The target is an archaeal thioredoxin-like fold domain-containing protein: MKIEVFHSDPPCKKCQKSSEIAKKVAEEFEDITVEDFGPNDGRFDELGIMMTPTTVIEEQILKQGGVPREEEVRKAIQKFKGD

The starting antibody Fv, with VH and VL each numbered sequentially: VH: DVQLQESGPSLVKPSQTLSLTCSVTGDPESIELWSWIRKFPGNRLEYMGFVDYKGDIFYNPSLKSRISITRDTSKNQYYLDLNSVTTEDTATYYCANNFGEYWGQGTLVTVSA VL: DIVLTQSPATLSVTPGNSVSLSCRASQSVRNFLHWYQQKSHESPRLLIKYAIFLESGIPSRFSGSGSGTDFTLSINSVETEDFGMYFCQQHLTYNWTFGGGTKLEIK

The two are predicted to dock like this:
Amino acid sequence: MKIEVFHSDPPCKKCQKSSEIAKKVAEEFEDITVEDFGPNDGRFDELGIMMTPTTVIEEQILKQGGVPREEEVRKAIQKFKGD
Amino acid sequence: DVQLQESGPSLVKPSQTLSLTCSVTGDPESIELWSWIRKFPGNRLEYMGFVDYKGDIFYNPSLKSRISITRDTSKNQYYLDLNSVTTEDTATYYCANNFGEYWGQGTLVTVSA
Amino acid sequence: DIVLTQSPATLSVTPGNSVSLSCRASQSVRNFLHWYQQKSHESPRLLIKYAIFLESGIPSRFSGSGSGTDFTLSINSVETEDFGMYFCQQHLTYNWTFGGGTKLEIK
């Protein structure tokens, strides 16, 4: 399972917080990878990212423009693992 | 949490400019994009446009020659100007954050001679 | 413009029963679809973001499904506080559009 965090260049404070939250919550589960992407990566266009920070799980946008809550990240992971 | 509140006149004459203010409290730093939306009589919603944290703007093409959205980040205030209004601009006007996570209470603006 | 067509226009239901509301897009919007509730004299309230994610503070009886062009909002065991208007919104493009709404009313 992959979580992607999209950030400004250089990463803003909210961007850093989003990455920290994603990594912290991912540690509660097995087989979760968290990757960070900057605006010069083609990944923005592939996923239609318009704002930073943006948090994506399994190619689905969870939160665009702001820091997700830990509970939102946890529920999203549980939703995809429940398959 | 974020609170948004619209303010401005409730009555505007045709051909005048409609000017509204959105004031943001609670957690204004959680907002990256500020939108204006209006609801016409009959429950039709129309997205008007936004300004984002970088100052970039988008205007609905149907309004682009008449609309201006600006901000004063030091006051956490965001502004809508709609020029040359007609009775067809009568609607309830809302400001909203980002992609509509929070909306203001809305303000009814009537355009009438 | 991407046209969103909601059906039915009006849905009458007895509290305790379950309902499904439809939103169909004129072209694929992927998962860039939000669902809102609006009660009389209130502002819209976000229920479901990005087609499937329940917004914080929204009761678990609400759920969303679909992607591409066909989307569904489901309400299990409707409560009296759920009556009102429901709108879908696409935000795949900057020119965001809304559906015409479904009115949920007591039978």

All structures and changes in binding described here are computed predictions, not measurements.

Would a variant with VL R30N and N31R be expected to outcompete the starting design? No, it would plausibly lose. VL Arg30 only grazes target Glu46, Leu47 and Gly48, while VL Asn31 hydrogen-bonds to target Gln60. The swap may disrupt that bond, but the variant cannot be reliably placed on the target.

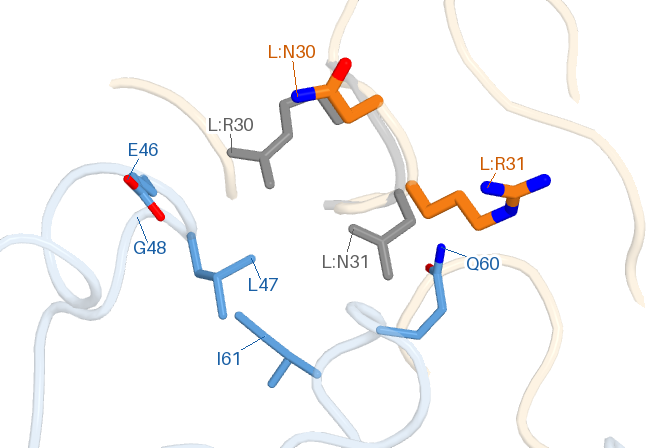
VL R30N and N31R overlaid on the earlier pose near target Glu46 and Gln60, with old side chains gray, new ones orange and target residues blue. In every panel, a dashed line is a polar contact in that particular model; the text goes by what most predictions agree on, which may be fewer bonds.

What happens to predicted affinity with VH L33I and VL F53I? It falls. VH Leu33 rests against target Met51, and VL Phe53 nestles among target Ile57, Gln60, Leu62, Ala76 and Phe80. The new contacts are uncertain, but isoleucine may fill that largely hydrophobic patch less well than a broad ring.

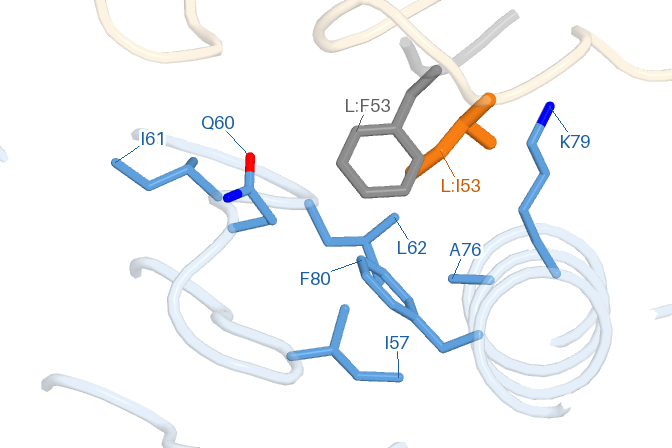
VL F53I with target Ile57, Leu62, Ala76 and Phe80.

Do VH E32L and VL N31G impair modelled binding? Yes, it is impaired. VH Glu32 forms a salt bridge with target Lys14 and lies against target Gly65. No dependable structure emerges, but leucine cannot pair with a charge, and glycine has no side chain to offer target Gln60. Either loss could matter.

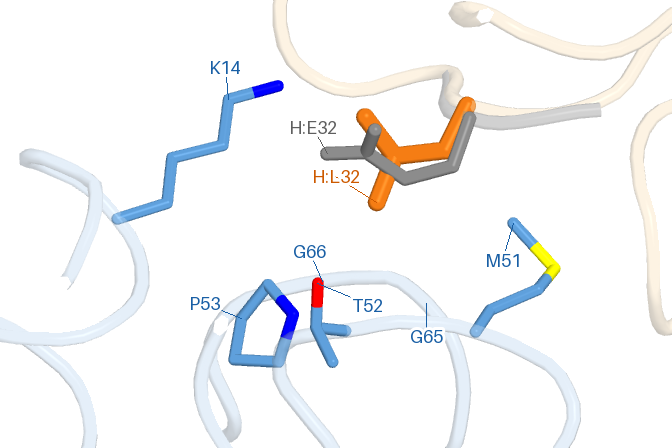
VH E32L overlaid on the earlier pose near target Lys14 and Gly65.

Suppose VL Y50L and F53I are introduced: what happens to binding? It is predicted to decrease. VL Tyr50 leans on target Ile61, beside the patch covered by VL Phe53. Both rings give way to smaller side chains that probably cover less surface, although their placement is unresolved.

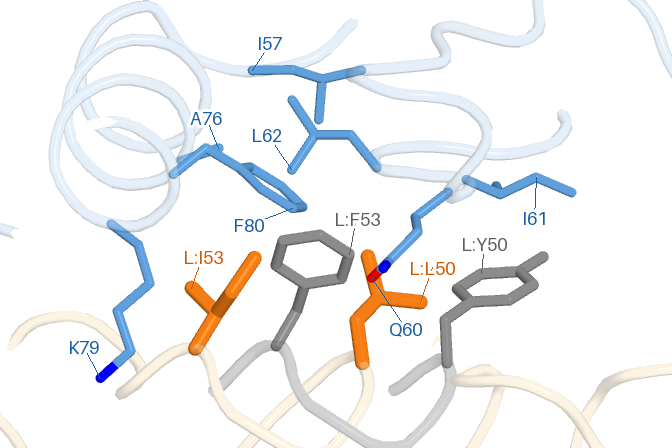
VL Y50L and F53I with target Ile61, Leu62 and Phe80.

Do VH E32L and VL F53I loosen the antibody's hold? Yes, the predicted hold is reduced. The pair removes the acid facing target Lys14 and the ring facing the hydrophobic patch, and yields no trustworthy pose. Each mutation has also lost in other company, but neither has been tested alone.

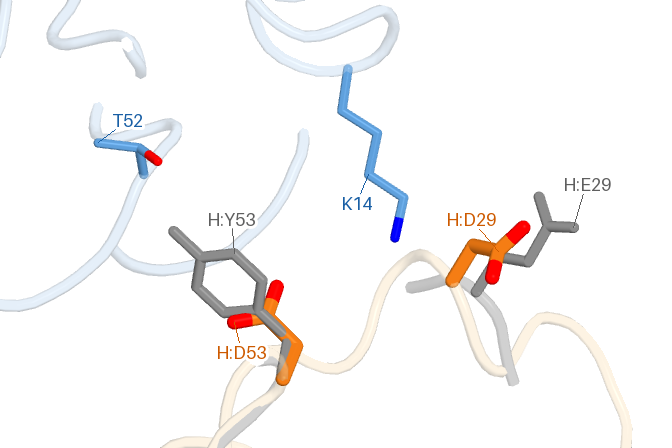
VH E29D and Y53D overlaid on the earlier pose near target Lys14 and Thr52.

That pair belongs after the F99V trial below; the one that directly follows VL Y50L and F53I is VH E29D with Y53D. Does this variant bind more tightly than the starting design? No, predicted binding is essentially unchanged. VH Glu29 bonds to target Lys14 through its backbone, as aspartate also could, and VH Tyr53 only brushes target Thr52. That may explain the tolerance, though the new pose is uncertain. Neither mutation is kept.

Would a variant with VH E29A and F99V outcompete the starting design? No, it is expected to lose. VH Phe99 sits against target Met51 and Gln64, which valine may be too short to reach. Alanine could retain the backbone bond at VH position 29, but without a reliable pose or separate tests, blame cannot be assigned.

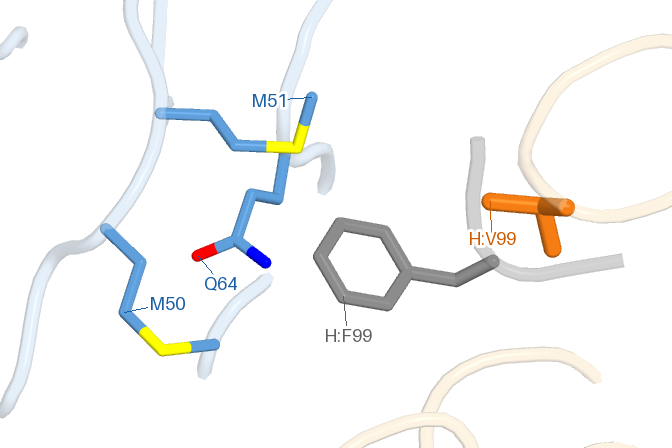
VH F99V with target Met50, Met51 and Gln64.

What, then, of predicted affinity with VH E32L and VL F53I, which come at this point in the order? It falls, as described above, perhaps through losing both charge pairing and aromatic packing. The starting design remains the best design so far.

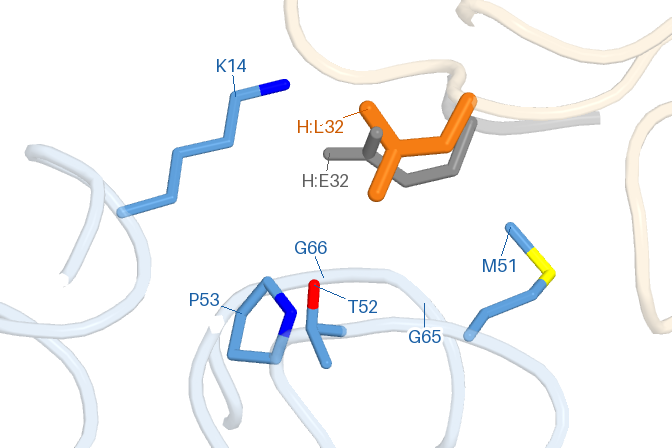
VH E32L overlaid on the earlier pose near target Lys14, Met51 and Gly65.

Do VH E29I and VL Y50D impair binding? Yes, predicted binding suffers. Aspartate puts a charge where VL Tyr50 meets the nonpolar target Ile61, and shedding water there would probably be costly. The variant's placement is unclear, and the VH mutation may also contribute.

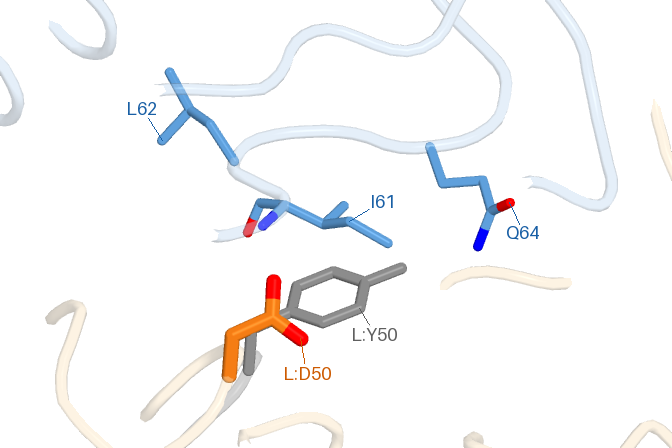
VL Y50D overlaid on the earlier pose near target Ile61, Leu62 and Gln64.

If VH D56I and VL N31H go in, what happens to binding? It is predicted to increase, and both are carried forward. The contacts do not readily explain why. VH position 56 has no consistent partner before or after, and VL His31 merely skims target Glu59 and Gln60, giving up the hydrogen bond. Elsewhere, VL Arg30 bonds to the backbone of target Glu46 and VL Phe53 reaches target Ile61, while VH Asp1 loses its salt bridge to target Arg69.

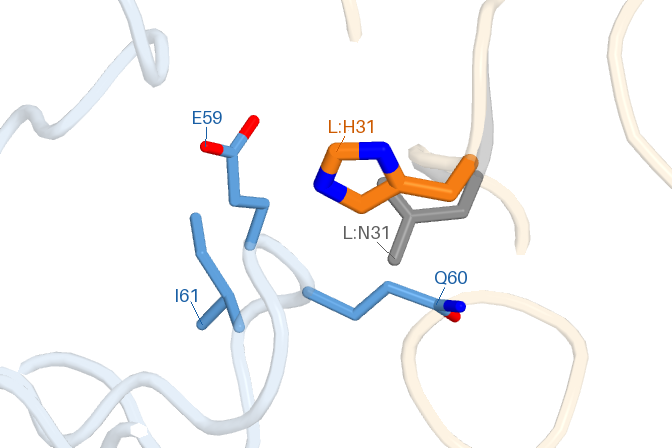
VL N31H with target Glu59, Gln60 and Ile61.

Do VL Y50F and E55W reduce the hold on the target? No, the predicted hold becomes far firmer, and both are kept. VL Phe50 stays against target Ile61, though it loses tyrosine's hydrogen bond to target Gln64. VL Glu55 sits near another acid, target Glu72, whereas tryptophan packs against it. Trading repulsion for contact is a plausible source of the gain, though it is not isolated. VH Asp1 and Glu32 also regain salt bridges to target Arg69 and Lys14, respectively.

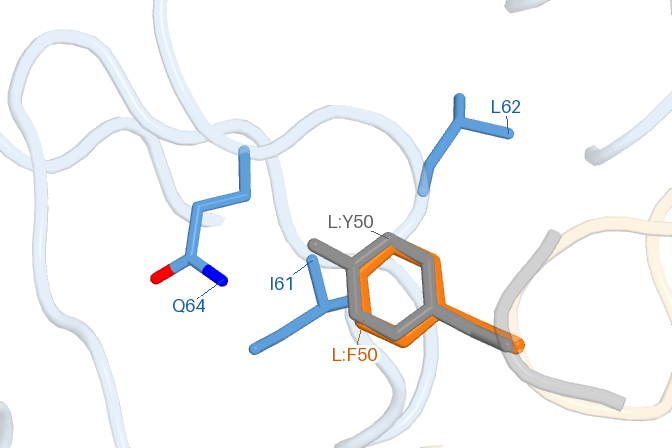
VL Y50F with target Ile61, Leu62 and Gln64.

Does a variant with VH Y53D and VL H31Y bind more tightly than the best design so far? No, predicted binding is far weaker. VH Tyr53 by now lies against target Met51 and hydrogen-bonds to target Thr52; aspartate abandons both and only brushes target Lys14. VL Tyr31 also meets target Gln60 more loosely than histidine does. Y53D may have been tolerated earlier because the tyrosine was then hardly engaged.

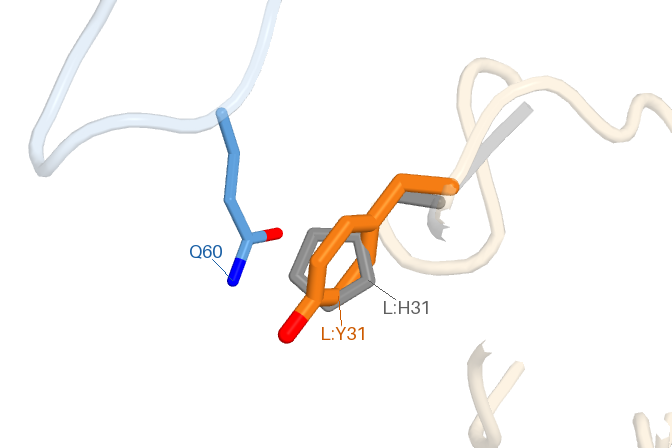
VL H31Y with target Gln60.

Would a variant with VH E101Q and VL I52Q outcompete the best design so far? No, it is predicted to lose by a wide margin. VH Glu101 forms a salt bridge with target Lys63, despite lying near target Glu72, and VL Ile52 rests on target Lys79. Glutamine lacks the charge of one and the hydrophobicity of the other, a possible explanation in the absence of a convincing pose.

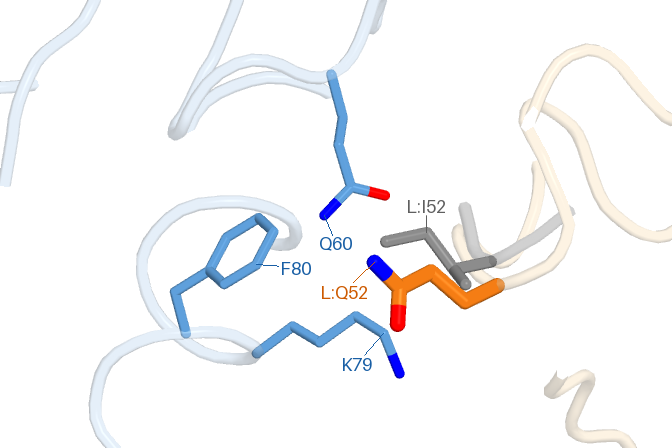
VL I52Q overlaid on the earlier pose near target Gln60, Lys79 and Phe80.

What happens to computed affinity with VL F53L and S56T? It falls sharply. Leucine replaces the ring in the hydrophobic patch, and threonine's extra methyl may disturb the hydrogen bond from VL Ser56 to target Arg69. The new contacts are unknown, but every variant lacking VL Phe53 has lost, suggesting that hydrophobicity alone is insufficient there.

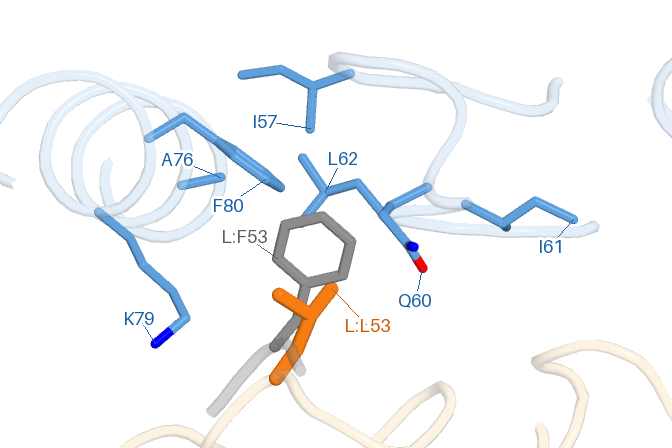
VL F53L with target Ile57, Ile61, Leu62 and Phe80.

Do VH E101Y and VL F50Y impair modelled binding? Yes, they do. VH Tyr101 lies against target Lys63 and bonds to the backbone of target Gln64, but the salt bridge is gone. VL Tyr50 recovers its own bond to target Gln64. The added hydrogen bonds may not repay the lost charge pair or the cost of burying hydroxyls.

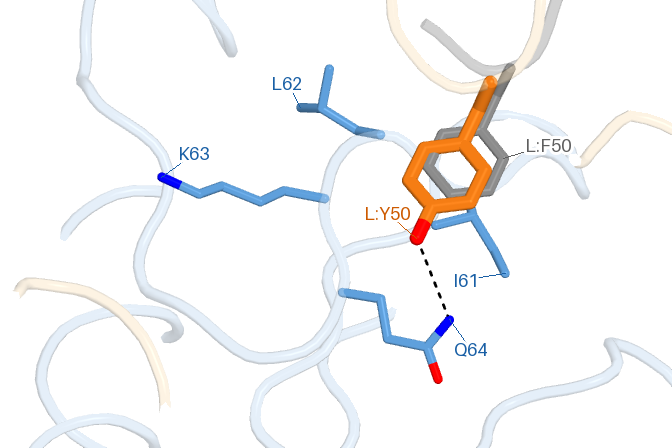
VL F50Y with target Ile61, Lys63 and Gln64.

Suppose VL S56W and Y94F are introduced: what happens to binding? It decreases in the prediction. VL Trp56 forfeits serine's bond to target Arg69 and scarcely reaches target Glu71 and Lys75. VL Phe94 keeps target Met50 and adds Met51, but VH Glu32 and Tyr53 lose their packing on the latter, and VH Asp1 loses its salt bridge. These losses seem to outweigh new contacts made by VH Glu32.

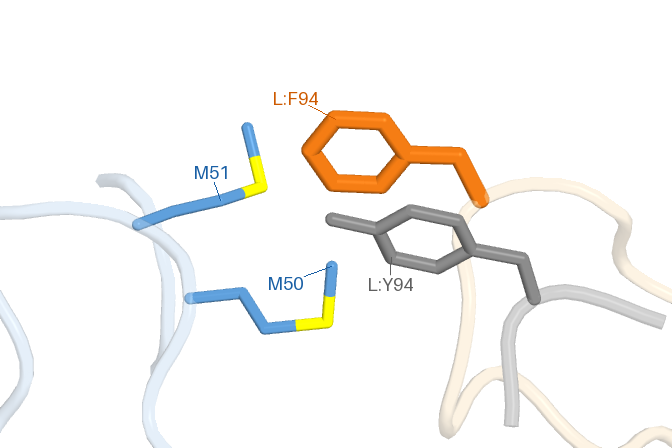
VL Y94F with target Met50 and Met51.

Do VH I31T and VL Y94K weaken the antibody's hold? No, the predicted hold becomes firmer, and both are kept. VH Ile31 has no consistent partner, whereas Thr31 bonds to target Lys14 through its backbone. VH Pro28 does likewise, and VH Glu29 shifts to a salt bridge with target Lys17. VL Lys94 gives up tyrosine's contact with target Met50, so a resettled VH loop may explain the gain, though the mutations are not tested separately.

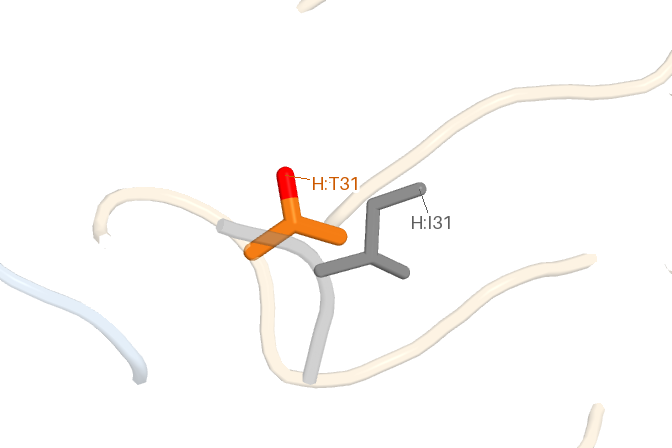
Close-up of VH I31T.

The overall best design carries VH I31T and D56I with VL N31H, Y50F, E55W and Y94K, and is predicted to bind far better than the start: VH: DVQLQESGPSLVKPSQTLSLTCSVTGDPESTELWSWIRKFPGNRLEYMGFVDYKGIIFYNPSLKSRISITRDTSKNQYYLDLNSVTTEDTATYYCANNFGEYWGQGTLVTVSA VL: DIVLTQSPATLSVTPGNSVSLSCRASQSVRHFLHWYQQKSHESPRLLIKFAIFLWSGIPSRFSGSGSGTDFTLSINSVETEDFGMYFCQQHLTKNWTFGGGTKLEIK

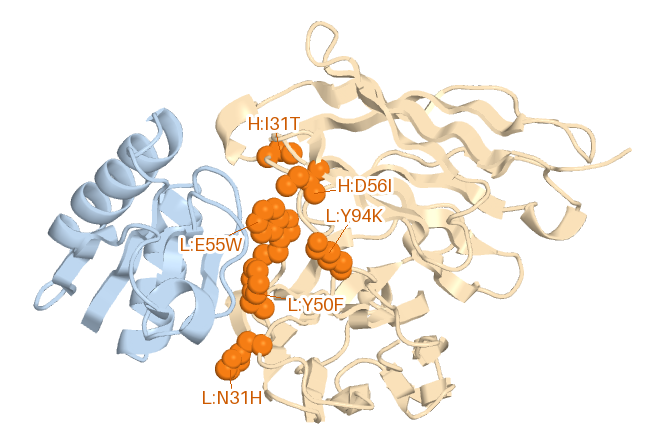
The final complex, with the target pale blue, the binder pale orange and side chains that differ from the start as orange spheres.

The predictions favor aromatic rings on the target's hydrophobic surface: VL Phe53 among target Ile57, Leu62, Ala76 and Phe80, VL Phe32 and Phe50 on target Ile61, and VH Phe99, alongside VH Leu33, on target Met51. Nearby they favor nonpolar packing from VL Ile52 on target Lys79 and from VL Trp55 on target Glu72.

They also favor acids opposite the target's positive charges: VH Glu32 for Lys14, VH Glu29 for Lys17, VH Glu101 for Lys63 and VH Asp1 for Arg69, with the first VH loop offering its backbone to target Lys14.

They disfavor shrinking the rings at VL 50, VL 53 and VH 99, neutralizing VH Glu32 or Glu101, enlarging VL Ser56, and placing an acid at VL 50 or 55. Because every trial pairs mutations, each single-position preference remains an inference.